Student: The target is a BFN domain-containing protein from Thermotogae.

Target sequence: MRKAWVKTLALDRVSNTPVVILGIEGTNRVLPIWIGACEGHALALAMEKMEFPRPLTHDLLLSVLESLEARVDKVIIHSLKDNTFYATLVIRDLTYTDEEDEEAALIDIDSRPSDAIILAVKTGAPIFVSDNLVEKHSIELEVNETQDEEEEFKKFVENLNIDTFKQMIEKKREEDEEGES

Starting binder: MTPEEIRRAARYALVGAFELLAQGASREEIDAQMDEVDRIADQLPPEEAVLFLTEVYGHDLLGLRARQ

The two are predicted to dock like this:
């Protein structure tokens, strides 16, 4: 697995849909994930650490975890099936005290990537992406000594929408199978 | 205003754009809010404005920009 972070939260202007762009630690690769409008708003609030007078759904979930003496340990974005990303929310049961088996305190919960990412941002828990997703579905931002990395990212973002992303993935698959030159 | 105060105001305006999206606002309303983000960020020194808009204005008219 590779550690990742929310590099930016963006708006796909073609589909009018939020897109989370995850940076992959130790690489120049990014993984875009399209999420719902309400989840995009929740993530934007979490990224700016803004608070509302009444609890949002993710705040309520964290309050329930706290009441049960549990916390978010990490989140894992692990697979893409039928154009849908899947995530695991890993919860730590703080009442478990077996010092020789720390992993026995961990509880895996199937989650939407949007919810997992929002919870990770709100709690500071680490985000991981599977090696398979990095290899097959992340996009390498080209960096050379004659070009600014910021300009390369701008070019990527200017052309990014869900359809162009699908085309990028399909082209990469065809190149792997045909020995594309 | 200090550069930090300007950046904070632009970030709050950006959160407003995602709020409008979540409320089902029109494309025109969302575009107007993004123009407001740009207007606020342009109060920064030019180099700082470019870097900030790259990071935050990943919702420009053609797509996203972000810093490294």
């Amino acid at each position: 697995m590779r550690k990742a972070w929310v590099k930016t939260l963006a708006l796909d202007r073609v589909s009018n849909t939020p897109v989370v762009i995850l940076g992959i630690e130790g690489t120049n690769r990014v993984l875009p994930i399209w999420i719902g409008a309400c989840e995009g708003h929740a993530l934007a609030l979490a990224m700016e650490k803004m608070e509302f007078p009444r609890p949002l759904t993710h705040d309520l979930l964290l309050s329930v975890l706290e009441s049960l003496e549990a916390r978010v340990d990490k989140v894992i974005i692990h697979s893409l099936k039928d154009n849908t990303f899947y995530a695991t929310l890993v919860i730590r049961d703080l009442t478990y005290t077996d010092e020789e088996d720390e992993e026995a305190a961990l509880i895996d919960i199937d989650s939407r990537p949007s919810d997992a990412i929002i919870l990770a941002v709100k709690t500071g828990a680490p985000i991981f992406v599977s090696d398979n997703l990095v290899e097959k579905h992340s996009i390498e931002l080209e960096v050379n000594e004659t070009q600014d990395e910021e300009e390369e990212f701008k070019k990527f973002v200017e052309n990014l929408n869900i359809d162009t992303f699908k085309q990028m993935i399909e082209k990469k698959r065809e190149e792997d199978e045909e020995g594309e030159s | 205003m200090t550069p930090e105060e300007i950046r904070r105001a632009a970030r709050y305006a950006l959160v407003g754009a995602f709020e409008l999206l979540a409320q089902g606002a029109s494309r025109e309303e969302i575009d107007a809010q993004m123009d407001e983000v740009d207007r606020i960020a342009d109060q920064l020194p030019p180099e700082e404005a470019v870097l900030f808009l790259t990071e935050v204005y990943g919702h420009d008219l053609l797509g996203l920009r972000a810093r490294q």

Tutor: All structures and binding outcomes here are predictions, with no measurements behind them.

Student: Is predicted binding gained or reduced with Phe18→Met in the binder?

Tutor: Reduced. In the binder's first helix, Phe18 rests against the target's Leu9, Ala10, Pro18, Gly40, His41 and Ala44. With methionine, the binder cannot be placed reliably. A flexible chain probably fills this largely nonpolar patch less well than a flat ring.

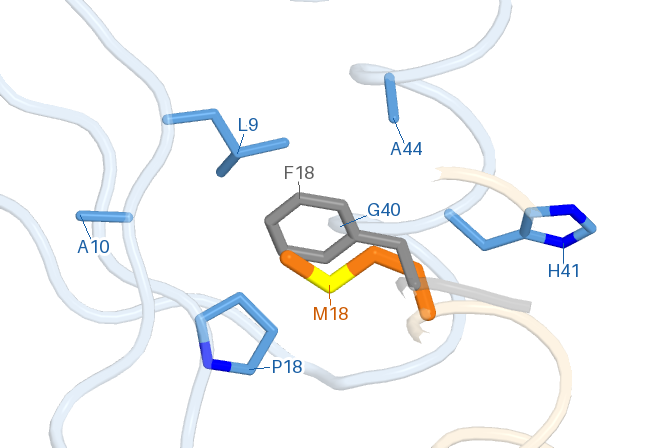
Phe18→Met near target Leu9, Pro18 and His41, with the old side chain gray, the new one orange and target residues blue. Each close-up shows one of several predicted models, with close polar atoms joined by dashes; the discussion ignores those that don't recur across predictions.

Student: Is a candidate with Tyr12→Arg, Glu19→Ala and Gly63→Ile predicted to be a better binder than the parent?

Tutor: Yes, and it becomes the parent. It sits differently on the target. In the first helix, position 12 loses its contact with target Met50, while Ala19 touches target His41 as glutamate did. In the fourth helix, Gly63 grazed target Val157, but isoleucine finds no consistent partner. These contacts don't explain the gain, and no single change can take the credit.

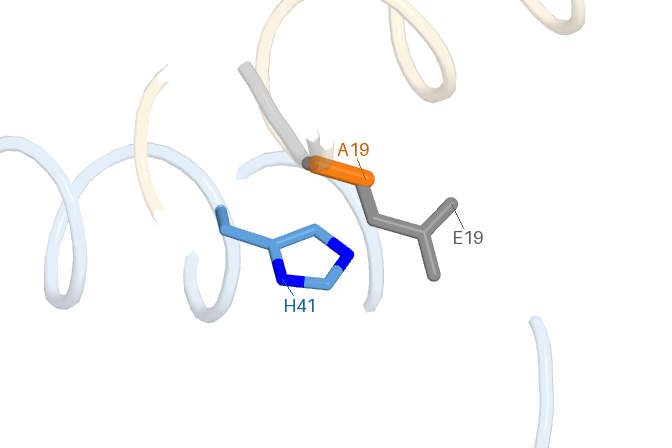
Glu19→Ala beside target His41, with the old binder laid onto the new pose.

Student: Is Ala49→Val expected to increase affinity?

Tutor: No, a decrease is expected. Ala49, in the third helix, only brushes target Ile162, and valine leaves the binding arrangement uncertain. Its branched side chain may crowd the site or suit the helix less well.

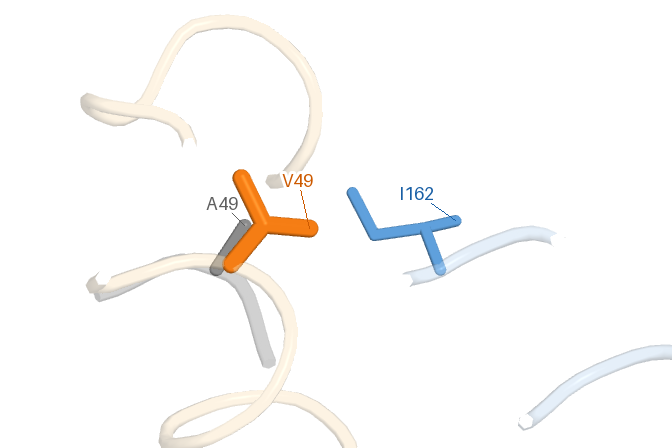
Ala49→Val near target Ile162, overlaid on the parent's pose.

Student: How does a candidate with Val15→Leu, Asp31→Ser and Asp60→Gln compare with the parent?

Tutor: It probably underperforms by a wide margin, and has no dependable placement. In the parent, first-helix Val15 nestles against target Ala44, Leu45, Glu48 and Met50, second-helix Asp31 forms a salt bridge with target Arg13, and fourth-helix Asp60 has no regular partner. Crowding at 15 or losing the charge at 31 could hurt, but the effects can't be separated.

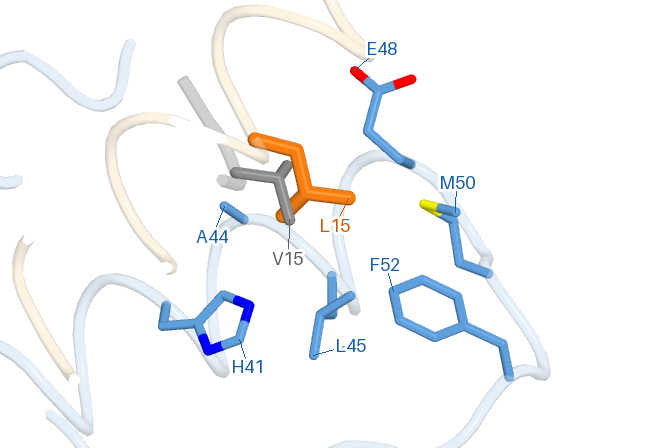
Val15→Leu among target Ala44, Leu45, Glu48 and Met50.

Student: On the current parent, is predicted binding gained or reduced with Phe18→Met?

Tutor: Reduced again, with the docking unresolved. Here the ring also reaches target Leu11. Methionine falls short in both backgrounds, suggesting that being hydrophobic is not enough and shape matters.

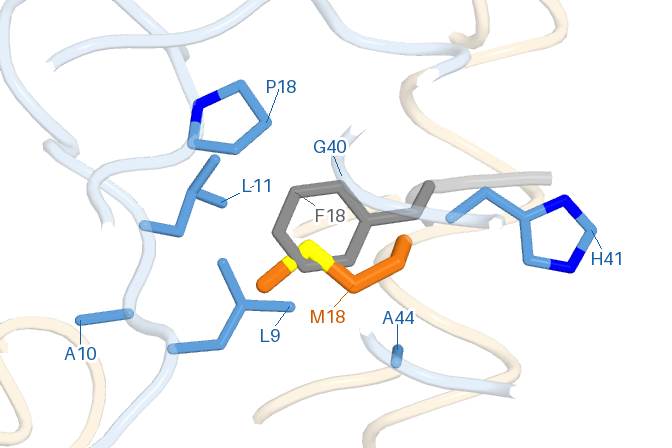
Phe18→Met near target Leu9, Leu11, Pro18 and His41.

Student: Is the Arg11→Gln version predicted to be a better binder?

Tutor: No, a poorer one. Arg11, in the first helix, lies against target Glu48, and glutamine gives no trustworthy complex. A long, positive side chain plausibly suits that acidic neighbor better than a shorter, neutral one.

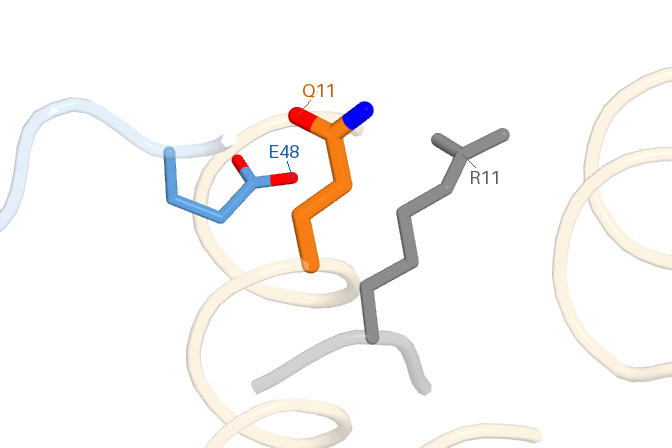
Arg11→Gln beside target Glu48.

Student: Is Phe18→Asp expected to increase affinity?

Tutor: No, a large decrease is expected, with no clear binding mode. Aspartate gives up the ring's broad surface and brings a charge to the patch around target Leu9, Leu11 and Pro18. The cost of burying that charge may be why it fares worse than methionine.

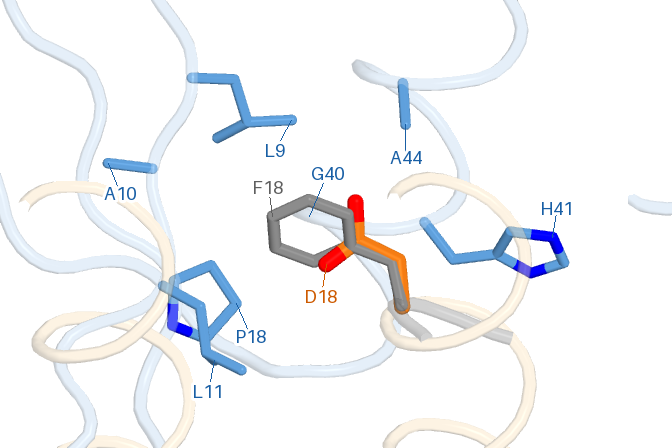
Phe18→Asp near target Leu9, Leu11, Pro18 and His41, overlaid on the parent's pose.

Student: How does Ala22→Phe affect the binder?

Tutor: It probably falls far below the parent. Ala22, late in the first helix, sits against target Cys38. With phenylalanine the binder's position becomes uncertain, presumably because a ring cannot fit where a methyl group already reaches the target.

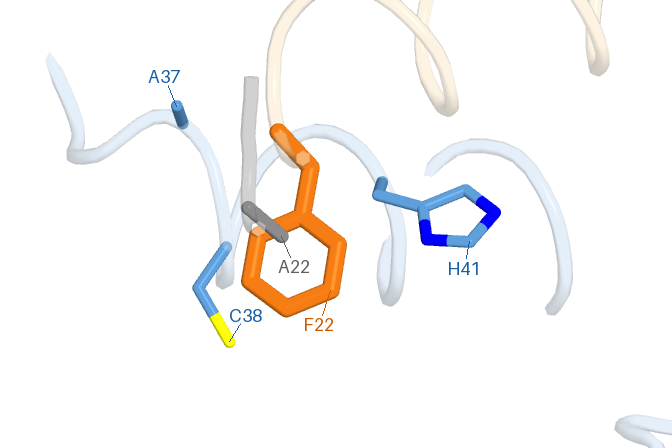
Ala22→Phe near target Ala37, Cys38 and His41.

Student: Is predicted binding gained or reduced with Val15→Ile?

Tutor: Greatly reduced, and no convincing complex emerges. Isoleucine adds just one carbon, so the space among target Ala44, Leu45, Glu48 and Met50 seems to be filled already by valine.

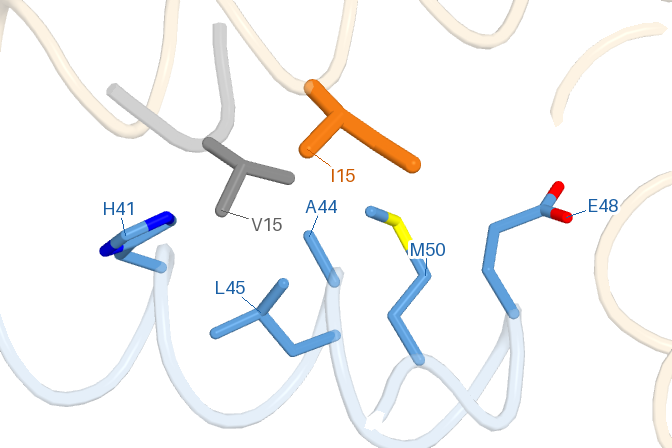
Val15→Ile among target Ala44, Leu45, Glu48 and Met50.

Student: Is a candidate with Arg11→Lys, Val15→Leu and Tyr57→Phe predicted to be a better binder?

Tutor: No, a much poorer one, without a reliable placement. Lysine shortens the positive side chain beside target Glu48, and leucine enlarges position 15. Phenylalanine removes the hydroxyl from third-helix Tyr57, which contacts target Arg13 and Ile169. Crowding at 15 would fit the isoleucine result, but any of the changes could contribute.

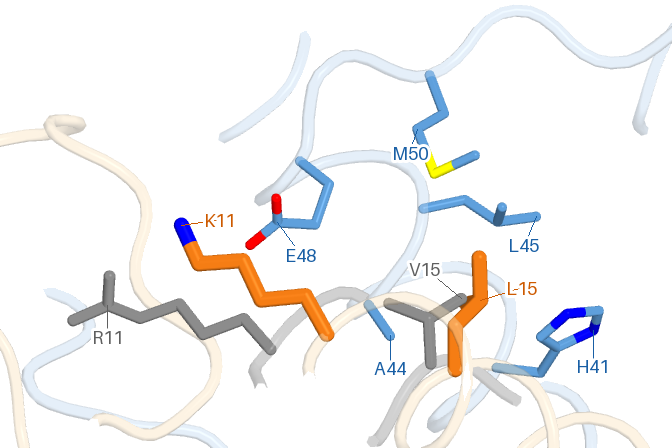
Val15→Leu and Arg11→Lys near target Ala44, Leu45, Glu48 and Met50.

Student: Is Glu55→Val expected to increase affinity?

Tutor: No, a decrease is expected, and the arrangement is left in doubt. Glu55, in the third helix, only skims Thr8 and Ala10 on a target strand. Such light contacts don't explain the loss, though valine is less favorable in a helix.

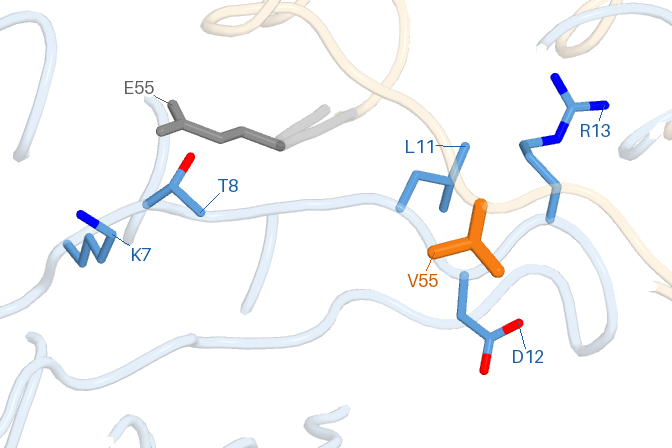
Glu55→Val near target Lys7, Thr8 and Leu11, overlaid on the parent's pose.

Student: How does Tyr57→Leu compare with the parent?

Tutor: It probably underperforms, and its docking is unclear. Tyrosine's ring lies against target Arg13 and Ile169. An aromatic face can suit both a positive group and a nonpolar one, which leucine may be unable to match.

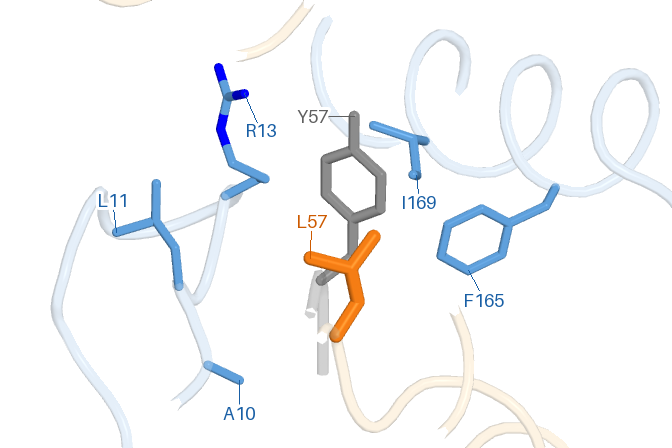
Tyr57→Leu near target Arg13, Phe165 and Ile169, overlaid on the parent's pose.

Student: Is predicted binding gained or reduced with Asp60→Glu?

Tutor: Gained, by a large margin, so this candidate becomes the parent. Aspartate had no lasting contact, whereas glutamate forms a salt bridge with target Lys7 and lies against target Ile21, Val30 and Leu141. The extra carbon probably brings the charge within reach. Elsewhere, binder Leu62 picks up target Phe165, while binder Arg27 loses its hydrogen bond to the backbone of target Arg13.

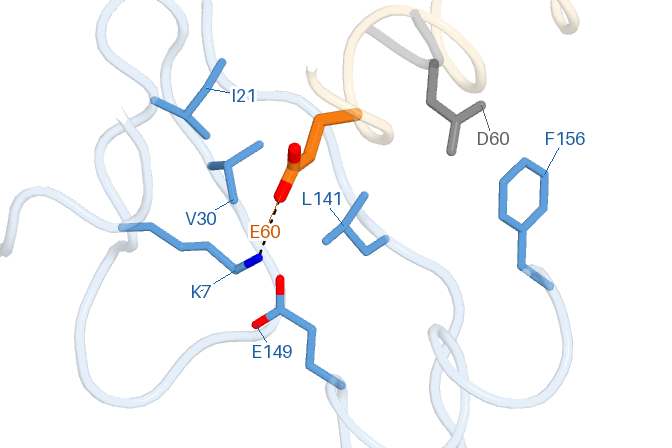
Asp60→Glu near target Lys7, Ile21, Val30 and Leu141.

Student: With Glu60 in place, is the Val15→Ile version predicted to be a better binder?

Tutor: No, a far poorer one, again with no settled placement. Valine still meets target Ala44, Leu45, Glu48 and Met50, and the improvement at 60 apparently cannot offset extra bulk here.

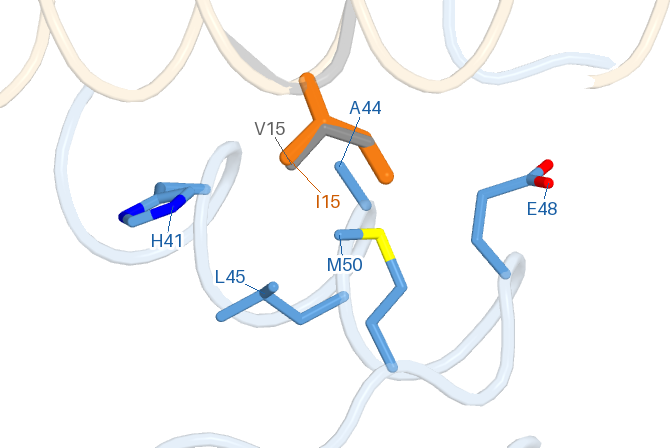
Val15→Ile among target Ala44, Leu45, Glu48 and Met50, overlaid on the parent's pose.

Student: Is Glu55→Gly expected to increase affinity?

Tutor: No, a large decrease is expected. Glu55 now rests on target Thr8, whereas glycine only grazes Lys7, Thr8 and Leu9, and the binder shifts. Binder Arg27 trades its contacts with target Arg173 and Glu177 for the backbone bond to Arg13, and binder Tyr57 gains target Met47. Glycine and valine both favor helices less than glutamate, so local shape may matter.

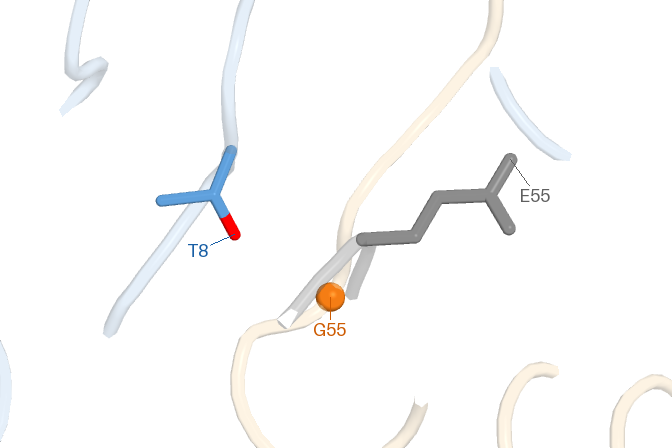
Glu55→Gly beside target Thr8, with the old binder laid onto the new pose.

Student: How does Arg27→Lys affect the binder?

Tutor: It probably matches the parent, which is kept. In the second helix, Arg27 forms a salt bridge with target Glu177, and lysine pairs with Glu170 instead. Both lie against the like-charged target Arg173. Binder Leu61 gains target Val19, while binder Asp31 loses a salt bridge to Arg173 and binder Leu51 leaves target Val157. The exchanges seem to balance.

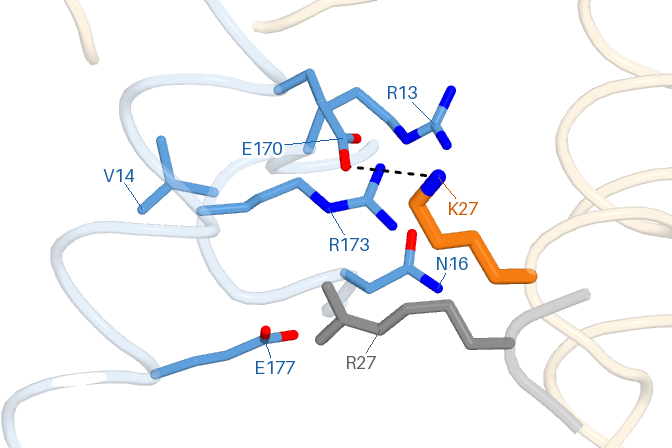
Arg27→Lys near target Glu170, Arg173 and Glu177.

Student: Is predicted binding gained or reduced with Met34→Val?

Tutor: Gained, and this is the new parent. In the second helix, methionine touched target Leu11, while valine touches target Arg13. Binder Leu14 now reaches Leu11, binder His59 meets target Phe165, and binder Arg12 makes a hydrogen bond to the backbone of target Glu48. The smaller side chain may let its neighbors settle closer.

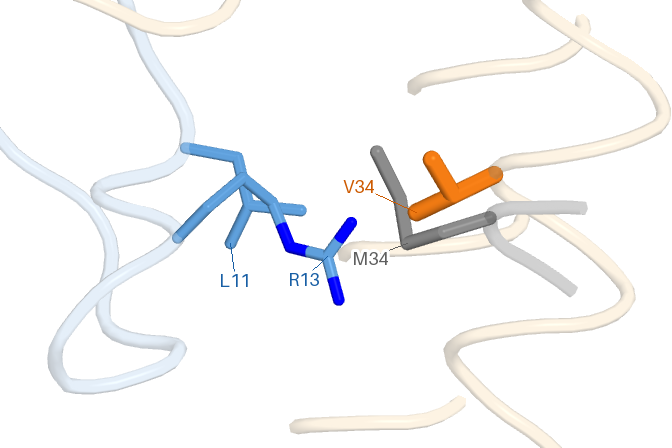
Met34→Val near target Leu11 and Arg13.

Student: Is the Leu14→Trp version predicted to be a better binder?

Tutor: No, a much poorer one. First-helix Leu14 fits against target Leu11, but tryptophan only brushes Leu9, Ala10 and Leu11, and the binder moves. Binder Phe18 loses Leu11 and binder Arg12 loses its bond to Glu48, though Arg27 gains hydrogen bonds to the backbone of target Arg13 and Val14. The bulky ring probably pushes the helix out of place.

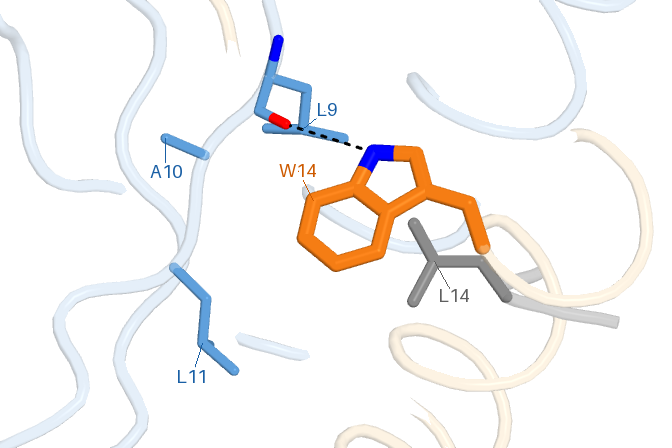
Leu14→Trp near target Leu9, Ala10 and Leu11.

Student: Which design is best overall?

Tutor: The one carrying Tyr12→Arg, Glu19→Ala, Met34→Val, Asp60→Glu and Gly63→Ile. It is predicted to bind far better than the start, and its interface is modelled with confidence.

Final binder: MTPEEIRRAARRALVGAFALLAQGASREEIDAQVDEVDRIADQLPPEEAVLFLTEVYGHELLILRARQ

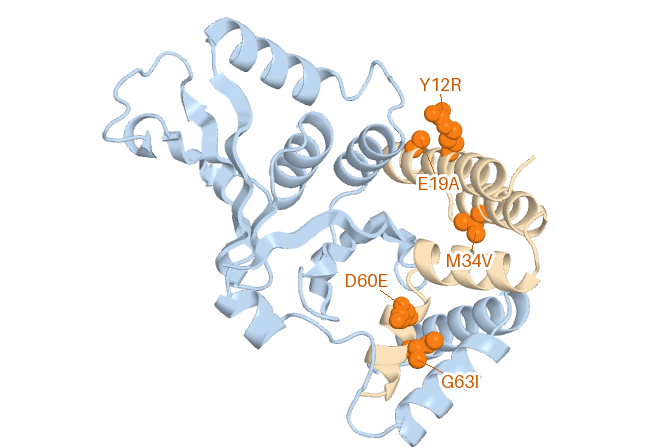
The final complex, with the target pale blue, the binder pale orange and side chains that differ from the start as orange spheres.

Student: What does this target want from a binder?

Tutor: The predictions favor a closely fitted first helix: aromatic Phe18 on the patch around target Leu9, Leu11 and Pro18, compact Val15 against Ala44 and Leu45, Leu14 on Leu11, and small Ala22 by Cys38. They also favor positive Arg11 beside target Glu48.

In the rest of the binder, they favor valine at 34, alanine at 49, glutamate at 55 and an aromatic ring at 57, while 27 accepts arginine or lysine. Glutamate is strongly preferred to aspartate at 60, although its salt bridge to target Lys7 is not among the final model's contacts. Binder residues 61 to 64 add nonpolar contacts, including target Ile21, Phe153 and Leu141.

The changes to avoid are extra bulk at 14, 15 or 22, losing the ring at 18 or 57, neutral glutamine at 11, and valine or, especially, glycine at 55.